The target is a YHS domain-containing (seleno)protein from Aestuariivivens sediminis.

Target sequence: MKLVNFLFVLLSIPALCQTLDYNSKKGLAVEGYDVVSYFNNEPKKGLKKFAIHVDNITYLFSSKENLISFRDNPEKYMPQYGGYCAYAVALKGKKVSIDPKTYKIIHDKLYLFYKGWGANTLDLWNEENEEIVLNKGDKNWHIIQFKK

Starting nanobody, numbered sequentially along the chain: EVQLQASGGGLVQAGGSLRLSCAASGRTSGIRYMAWFRQAPGKEREFVTAISWIDGSTSYTDSVKGRFTISRDNAKNTVYLEMNSLKPEDTAVYYCATTNPSPRIVGPNPLVYNYWGQGTQVTVSS

Modelled complex:
Amino acid sequence: MKLVNFLFVLLSIPALCQTLDYNSKKGLAVEGYDVVSYFNNEPKKGLKKFAIHVDNITYLFSSKENLISFRDNPEKYMPQYGGYCAYAVALKGKKVSIDPKTYKIIHDKLYLFYKGWGANTLDLWNEENEEIVLNKGDKNWHIIQFKK
Amino acid sequence: EVQLQASGGGLVQAGGSLRLSCAASGRTSGIRYMAWFRQAPGKEREFVTAISWIDGSTSYTDSVKGRFTISRDNAKNTVYLEMNSLKPEDTAVYYCATTNPSPRIVGPNPLVYNYWGQGTQVTVSS
């Protein structure tokens, strides 16, 4: 207990700033797709004039309304697992890039998937028991969620 | 919630200097960024500068780089804007702003910010 308490005090100092890892390409989340628009089943590219920065990652929105929705509830709209491929996180414990058009809304949350080289990981995900792979993904993401 | 109080505006001749203050009160523990915006008559509110509460990193709009300096005093929950080499074009009402304490959100669009101080007038005569 004494050693744990001493370490806890040290861990509360800003020098331990653990930075959450977000998948980005050229500084853009989801290659500039509006993360709110996925919840209308119509993913759209965002506009530079409607930008929000979260931890040096830029989110672009296709409308003023979507920007405000994200501003007011970012955890609702931010892709799960840092915006990395949900299949790779759940089944491999690894961070893999995604195709912005390959997605699924599960329990009102956005999941993104890799598609390429003859593979569609959303199809592979759908072959699994969804609640089991979600639990695996949640556990694995808790382990890998920070930048080194 | 969070209340912001901006002060320090006034009338100054071109080439002069002013220091603005923005004091935060209320639920301040979640503040991640503080920003300054300005609005000239008949124009849209525009981004001036922002500072991170965590690491002190700053960003500036191009027209003020090298002339304006944002700084913070976390103990007083206050940010300062040192404005040097003032020009008539800097004449505006200056507003400070922050986002909801929980999210780590910043950006140049005024719609990003939930909490706004009352403005302080800066007038630069030629």
């Amino acid at each position: 207990m004494k050693l744990v308490n001493f370490l806890f005090v040290l861990l509360s100092i800003p020098a331990l700033c653990q930075t959450l890892d977000y998948n980005s390409k050229k500084g853009l989340a989801v290659e500039g797709y509006d993360v709110v628009s996925y919840f209308n089943n119509e993913p759209k590219k965002g506009l530079k004039k409607f930008a929000i920065h979260v931890d040096n990652i830029t989110y672009l929105f296709s409308s003023k309304e979507n920007l405000i929705s994200f501003r007011d509830n970012p955890e609702k709209y931010m892709p799960q697992y840092g915006g990395y491929c949900a299949y790779a996180v759940a089944l491999k414990g690894k961070k893999v890039s995604i195709d912005p058009k390959t997605y699924k809304i599960i329990h009102d949350k956005l999941y993104l998937f890799y598609k390429g080289w003859g593979a569609n990981t959303l199809d592979l995900w759908n072959e699994e028991n969804e609640e089991i792979v979600l639990n695996k993904g949640d556990k694995n993401w808790h382990i890998i969620q920070f930048k080194k | 919630e969070v209340q912001l109080q901006a002060s320090g505006g006034g009338l100054v001749q071109a080439g002069g200097s002013l220091r603005l203050s923005c004091a935060a009160s209320g639920r301040t523990s979640g503040i991640r960024y503080m920003a300054w915006f300005r609005q000239a008559p008949g124009k849209e509110r525009e981004f001036v500068t922002a500072i991170s509460w965590i690491d002190g990193s700053t960003s500036y709009t191009d027209s003020v780089k090298g002339r304006f300096t944002i700084s913070r005093d976390n103990a007083k929950n206050t940010v300062y804007l040192e404005m040097n080499s003032l020009k008539p074009e800097d004449t505006a009402v200056y507003y400070c702003a922050t986002t909801n304490p929980s999210p780590r959100i910043v950006g140049p669009n005024p719609l990003v910010y939930n909490y706004w101080g009352q403005g302080t007038q800066v007038t630069v005569s030629s």

All structures and binding effects described here are predicted by computation, not measured.

## Mutant 1: R32Y and I105F

With R32Y in CDR1 and I105F in CDR3, the modelled interface improves. Binder position 32 has no lasting contact with the target before or after. I105 rests against target I52, R71 and P74; F105 keeps these and also reaches V54 and F70 as the pose shifts. The larger ring plausibly fills this mostly hydrophobic patch better, although the two replacements cannot be credited separately. Both enter the working design.

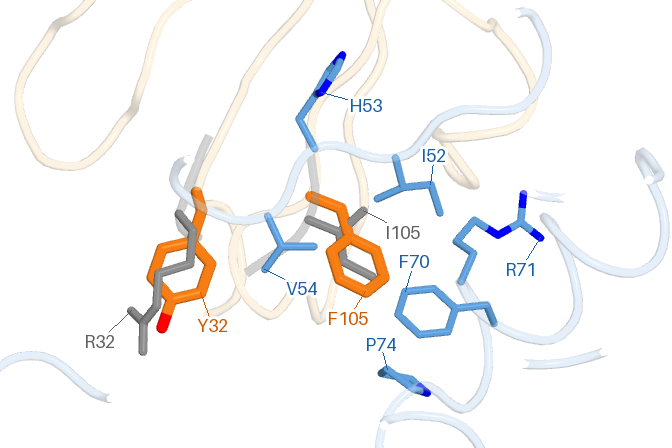
I105F, made together with R32Y, near target I52, V54, F70, R71 and P74, with old side chains gray, new ones orange and target residues blue. Dashes in these pictures mark polar contacts in a single prediction; the text counts only contacts that most of the models share.

## Mutant 2: F105S

F105S makes the modelled interface deteriorate sharply. The nanobody can no longer be placed reliably on the target. A small, polar serine probably cannot cover the patch that phenylalanine spans between the target's strand and helical residues, so F105 stays.

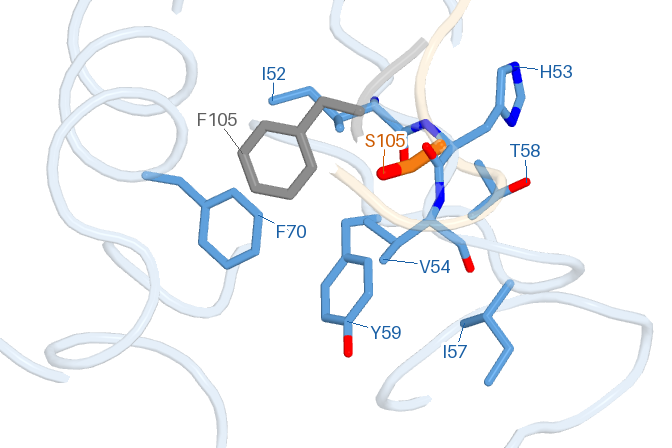
F105S overlaid on the earlier pose, with target I52, H53, V54 and F70.

## Mutant 3: Y113F

After Y113F in CDR3, the modelled interface deteriorates badly. Y113 hydrogen-bonds to target R71 through its backbone, which phenylalanine shares, yet the mutant has no dependable binding pose. The contacts do not explain why losing the hydroxyl costs so much. Tyrosine is kept.

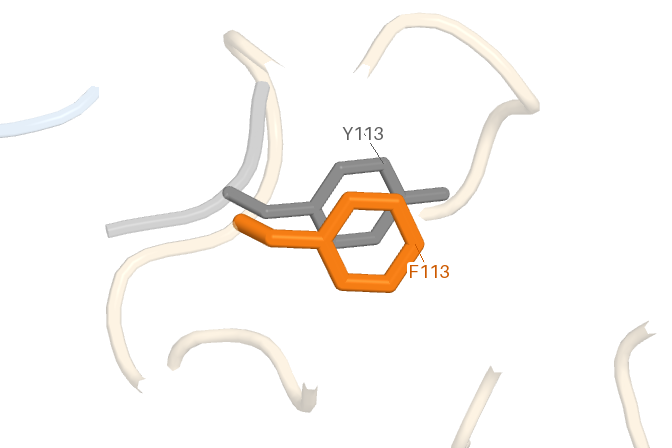
Y113F, with no target residue near enough to draw.

## Mutant 4: R104L

The CDR3 replacement R104L brings a large deterioration in the modelled interface. R104 forms a salt bridge with D55 in a target loop. Uncharged leucine cannot make that pairing, which likely explains why the pose becomes uncertain. The working design retains arginine.

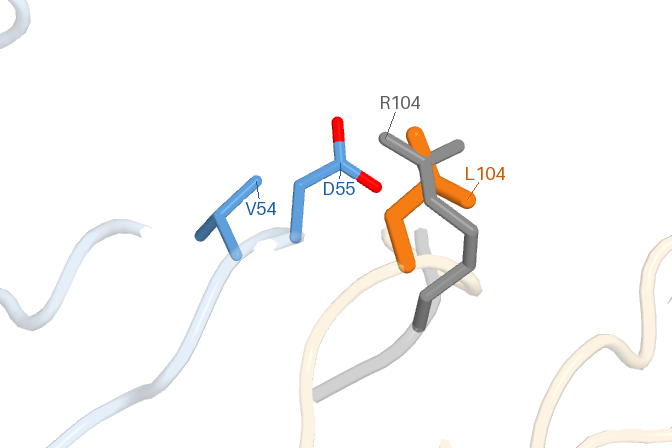
R104L beside target V54 and D55.

## Mutant 5: P103Y

The modelled interface improves with P103Y in CDR3. In the working design, proline makes no consistent contact with the target. Tyrosine lies against target P74 and E75 and hydrogen-bonds to E75, a natural fit for a flat ring tipped with a donor. Binder V112 also gains contact with target I52. Y103 is carried forward.

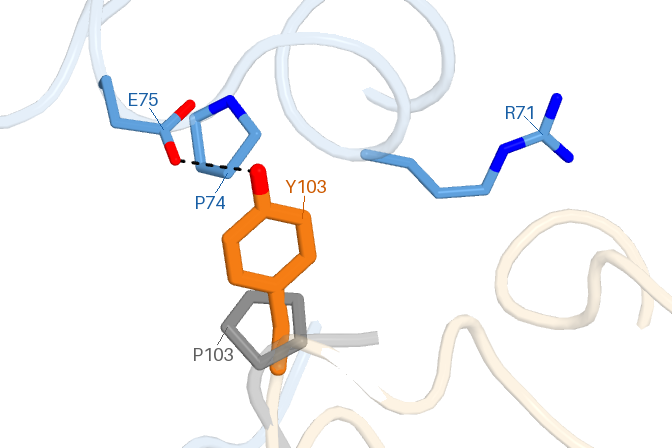
P103Y with target R71, P74 and E75.

## Mutant 6: Y113R

Y113R is tried next, and the modelled interface deteriorates severely. Y113 now only grazes target R71, but with arginine there the complex has no trustworthy arrangement. Repulsion from R71 is conceivable, yet neutral phenylalanine also fares badly, so a role for tyrosine in shaping CDR3 fits better. Y113 remains.

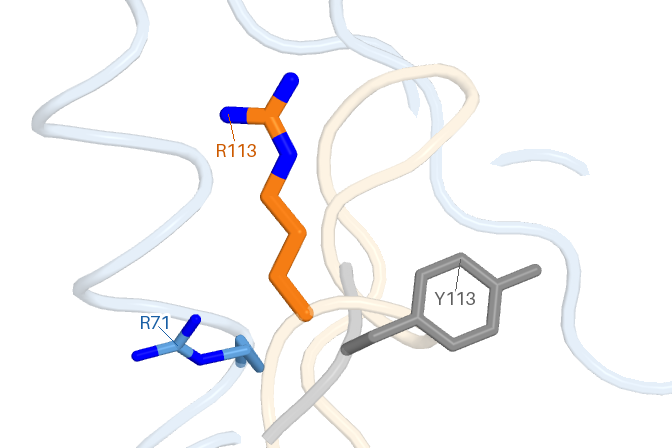
Y113R superimposed on the earlier pose, near target R71.

## Mutant 7: G107Y and Y113V

When G107Y and Y113V are combined in CDR3, the modelled interface deteriorates greatly. The original residues only brush target H53 and R71, respectively, and the mutant's placement is unresolved. Either added bulk at 107 or the loss of Y113 could be responsible. Neither replacement is adopted.

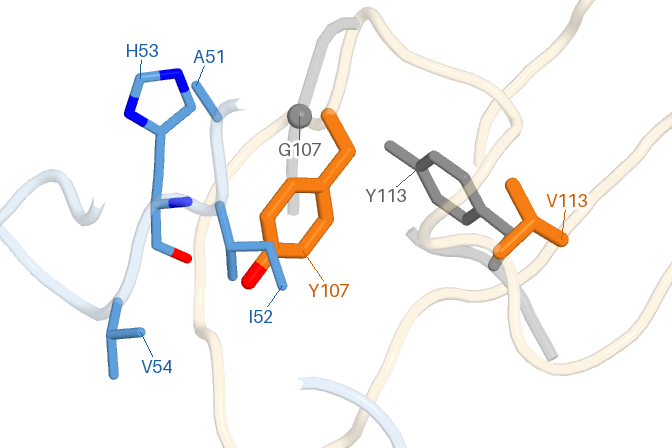
G107Y and Y113V overlaid on the earlier pose, with target A51, I52, H53 and V54.

## Mutant 8: Y103F

With Y103F, the modelled interface deteriorates markedly. Phenylalanine still sits against target P74 and E75, but the hydrogen bond to E75 is gone. Since the side chains differ only by a hydroxyl, the comparison suggests that this bond supplies much of tyrosine's value. Y103 stays.

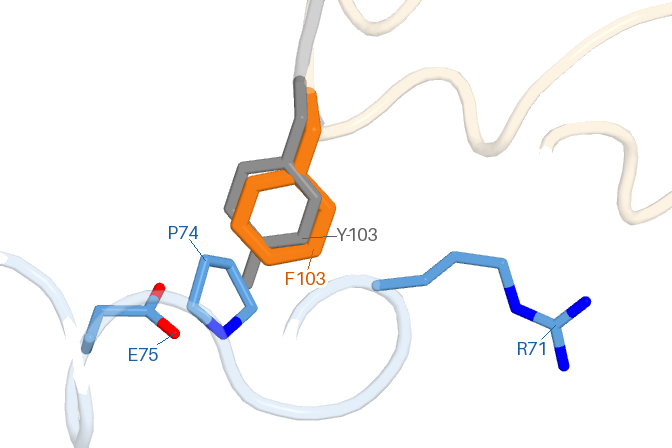
Y103F next to target R71, P74 and E75.

## Mutant 9: Y103L

Y103L causes the modelled interface to deteriorate steeply. Leucine has neither the flat ring that meets target P74 nor a donor for E75, and no reliable pose emerges. Hydrophobicity alone appears insufficient here, and the working design is unchanged.

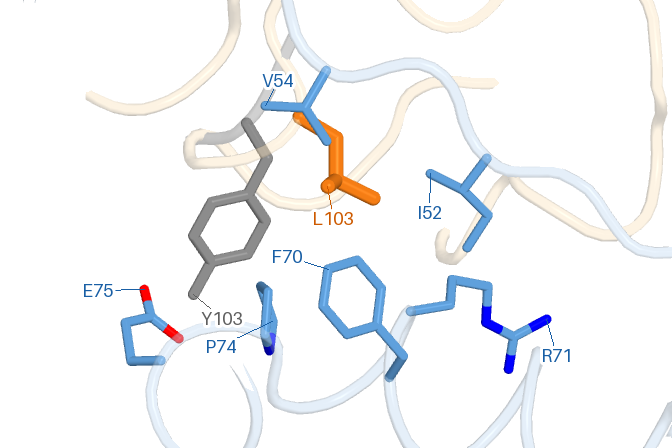
Y103L among target I52, V54, F70, R71, P74 and E75.

## Mutant 10: N114G

On making N114G in CDR3, the modelled interface deteriorates. Asparagine lightly touches target R71 and D72, whereas glycine keeps only a faint contact with R71. Losing a polar neighbour for D72, or loosening the backbone, may account for the decline. N114 is retained.

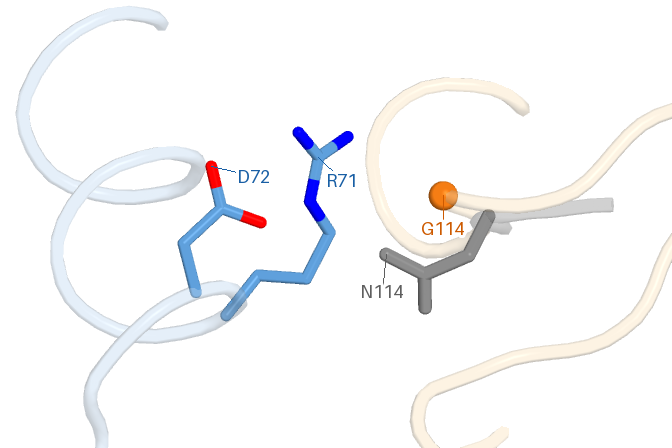
N114G with target R71 and D72.

## Mutant 11: G107L

The modelled interface deteriorates strongly under G107L. Glycine just skims target H53, and leucine leaves the pose in doubt. The neighbouring binder residue, V106, pairs its backbone with H53, so CDR3 may need glycine's small size or flexibility to lie along that strand. G107 stays.

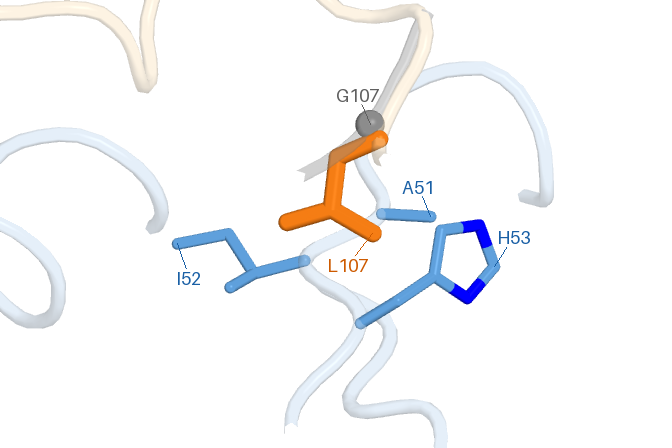
G107L superimposed on the earlier pose, beside target A51, I52 and H53.

## Mutant 12: F105Y

F105Y leads to a major deterioration of the modelled interface. Tyrosine keeps the contacts with target I52, V54 and R71 and adds a hydrogen bond to the backbone of F70. However, it no longer nestles against F70 or P74, and binder V112 loses touch with I52. The hydroxyl seems to unseat the ring, so the new bond comes at the expense of fit. Phenylalanine is kept.

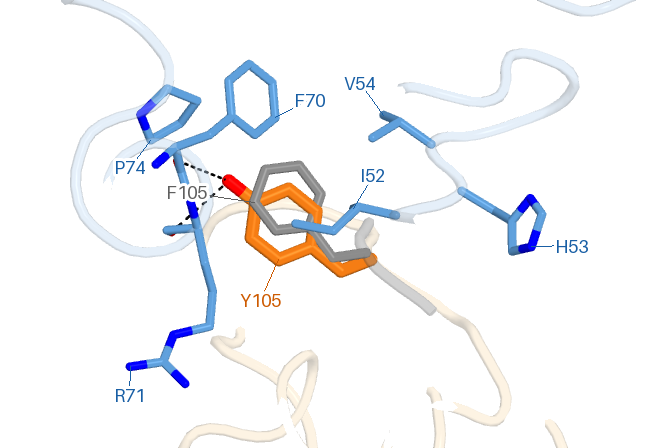
F105Y amid target I52, H53, V54, F70, R71 and P74.

## Mutant 13: S52R

With S52R in the binder's CDR2, the modelled interface improves. Neither serine nor arginine engages the target consistently, so the contacts offer no explanation, and any effect is presumably indirect. R52 joins the working design.

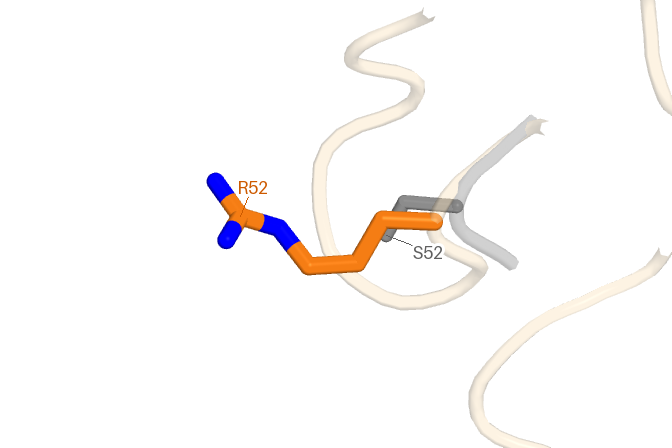
Binder replacement S52R, with no target residue within drawing range.

## Mutant 14: N100V

N100V in CDR3 makes the modelled interface deteriorate heavily. Neither side chain holds a contact with the target. Asparagine might support the loop's shape in a way that branched, nonpolar valine cannot, but the interface contacts cannot settle this. N100 remains.

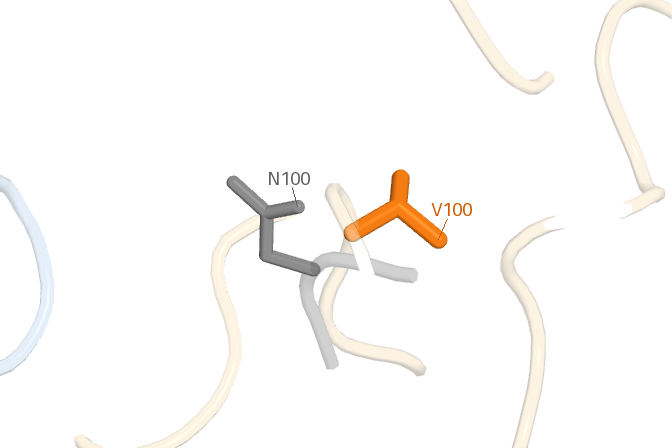
N100V, with no target residue close enough to show.

## Mutant 15: Y103S and N109S

Pairing Y103S with N109S in CDR3, the mutant sees its modelled interface deteriorate. S103 gives up tyrosine's contacts with target P74 and E75. S109 only grazes target K49, whose backbone N109 hydrogen-bonds to, and the pose shifts. Both serines may be too short to reach their partners, but their individual costs are unknown. Both are discarded.

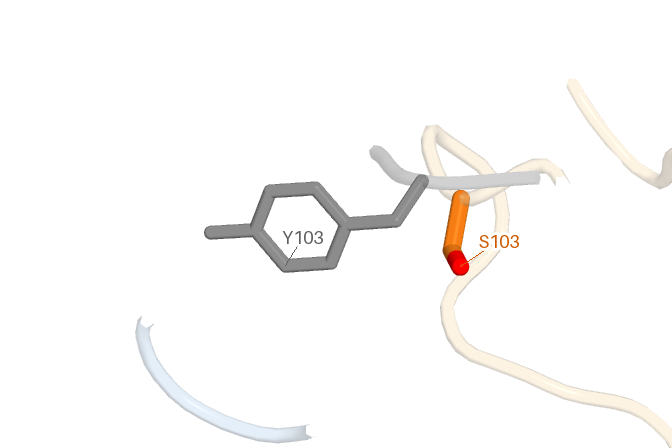
Y103S, with the old binder laid onto the new pose and no target residue near enough to draw.

## Mutant 16: V106S

The modelled interface improves after V106S in CDR3. Serine gives up valine's snug contact with target H53 but preserves the hydrogen bond between their backbones. Meanwhile, binder R104 settles against target D55 and gains a backbone-to-backbone hydrogen bond with it. The smaller side chain may let CDR3 align more closely with the target strand. S106 enters the working design.

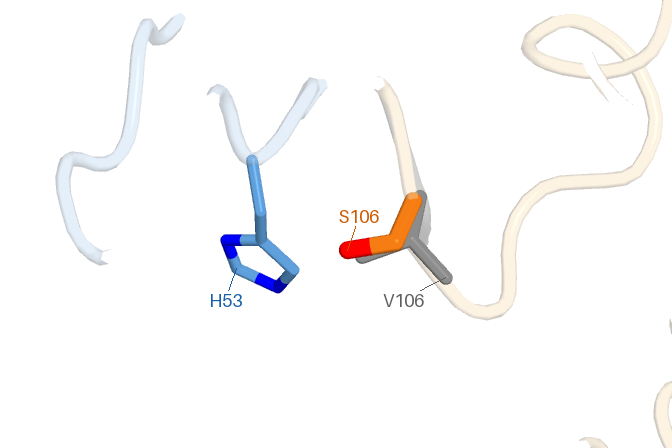
V106S beside target H53.

## Mutant 17: L111K

With L111K in CDR3, the modelled interface deteriorates drastically. L111 leans on target K64 and hydrogen-bonds to R71 through its backbone, while the lysine mutant has no well-defined pose. Leucine can cover the hydrocarbon stem of K64, whereas lysine would bring another positive charge near K64 and R71, a likely mismatch. Leucine stays.

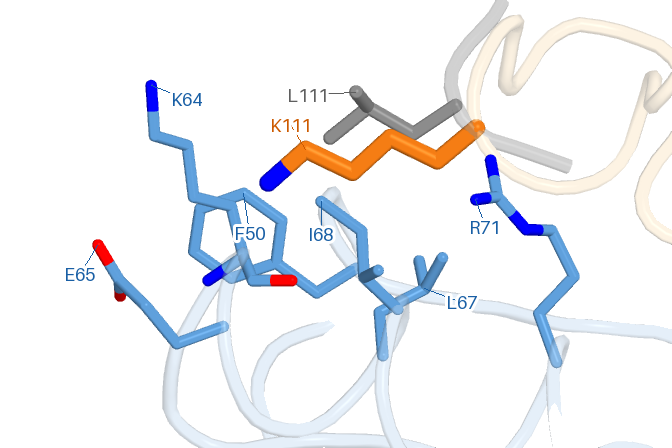
L111K overlaid on the earlier pose, with target F50, K64, E65, L67, I68 and R71.

## Mutant 18: G107H

G107H produces a large deterioration in the modelled interface. Histidine loses even glycine's slight contact with target H53 and forms no stable one of its own. As with leucine, a bulky side chain seems to disturb the loop's path, so glycine is retained.

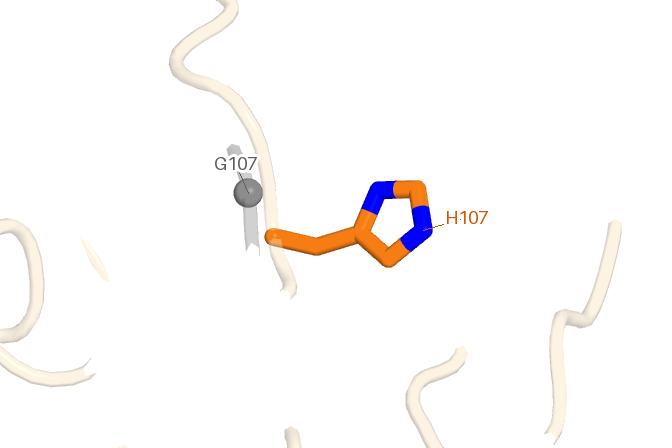
G107H, with the old binder laid onto the new pose and no target residue close enough to draw.

## What the predictions favor

The best design overall is mutant 16, carrying R32Y, S52R, P103Y, I105F and V106S. Its modelled interface is greatly improved over the start and is predicted with confidence.

Final sequence: EVQLQASGGGLVQAGGSLRLSCAASGRTSGIYYMAWFRQAPGKEREFVTAIRWIDGSTSYTDSVKGRFTISRDNAKNTVYLEMNSLKPEDTAVYYCATTNPSYRFSGPNPLVYNYWGQGTQVTVSS

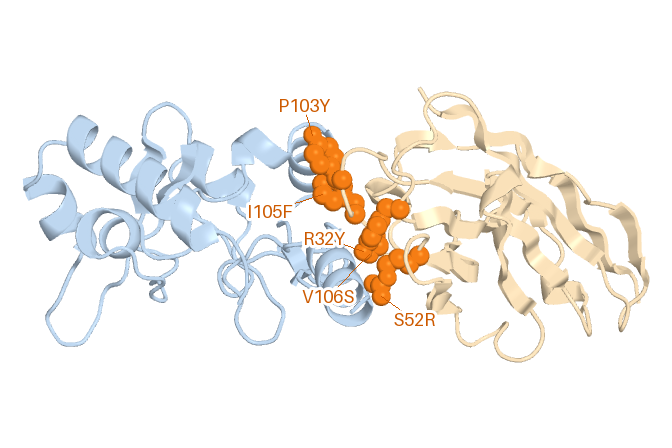
The final complex, with the target pale blue, the binder pale orange and side chains that differ from the start as orange spheres.

CDR3 carries the predicted interface. The predictions favor phenylalanine at binder position 105, against target I52, V54, F70, R71 and P74, with V112 also covering I52. Position 103 does best with tyrosine, whose ring meets P74 and whose hydroxyl can bond to E75. A hydroxyl thus appears valuable at 103 but disruptive at 105.

Along the target strand and its adjoining loop, the predictions favor arginine at 104 for the salt bridge to D55, a small serine at 106 and glycine at 107, with binder backbone bonding to target H53 and D55. Binder N109 bonds to the backbone of K49, nonpolar L111 rests on K64, and N114 lies against R71.

The changes to avoid are shrinking or hydroxylating F105, removing the donor at 103 or the charge at 104, adding bulk at 107, placing lysine at 111 and reducing N114 to glycine. Binder N100 and Y113 are also best preserved, and R52 is favored, even though direct contacts with the target do not account for these preferences.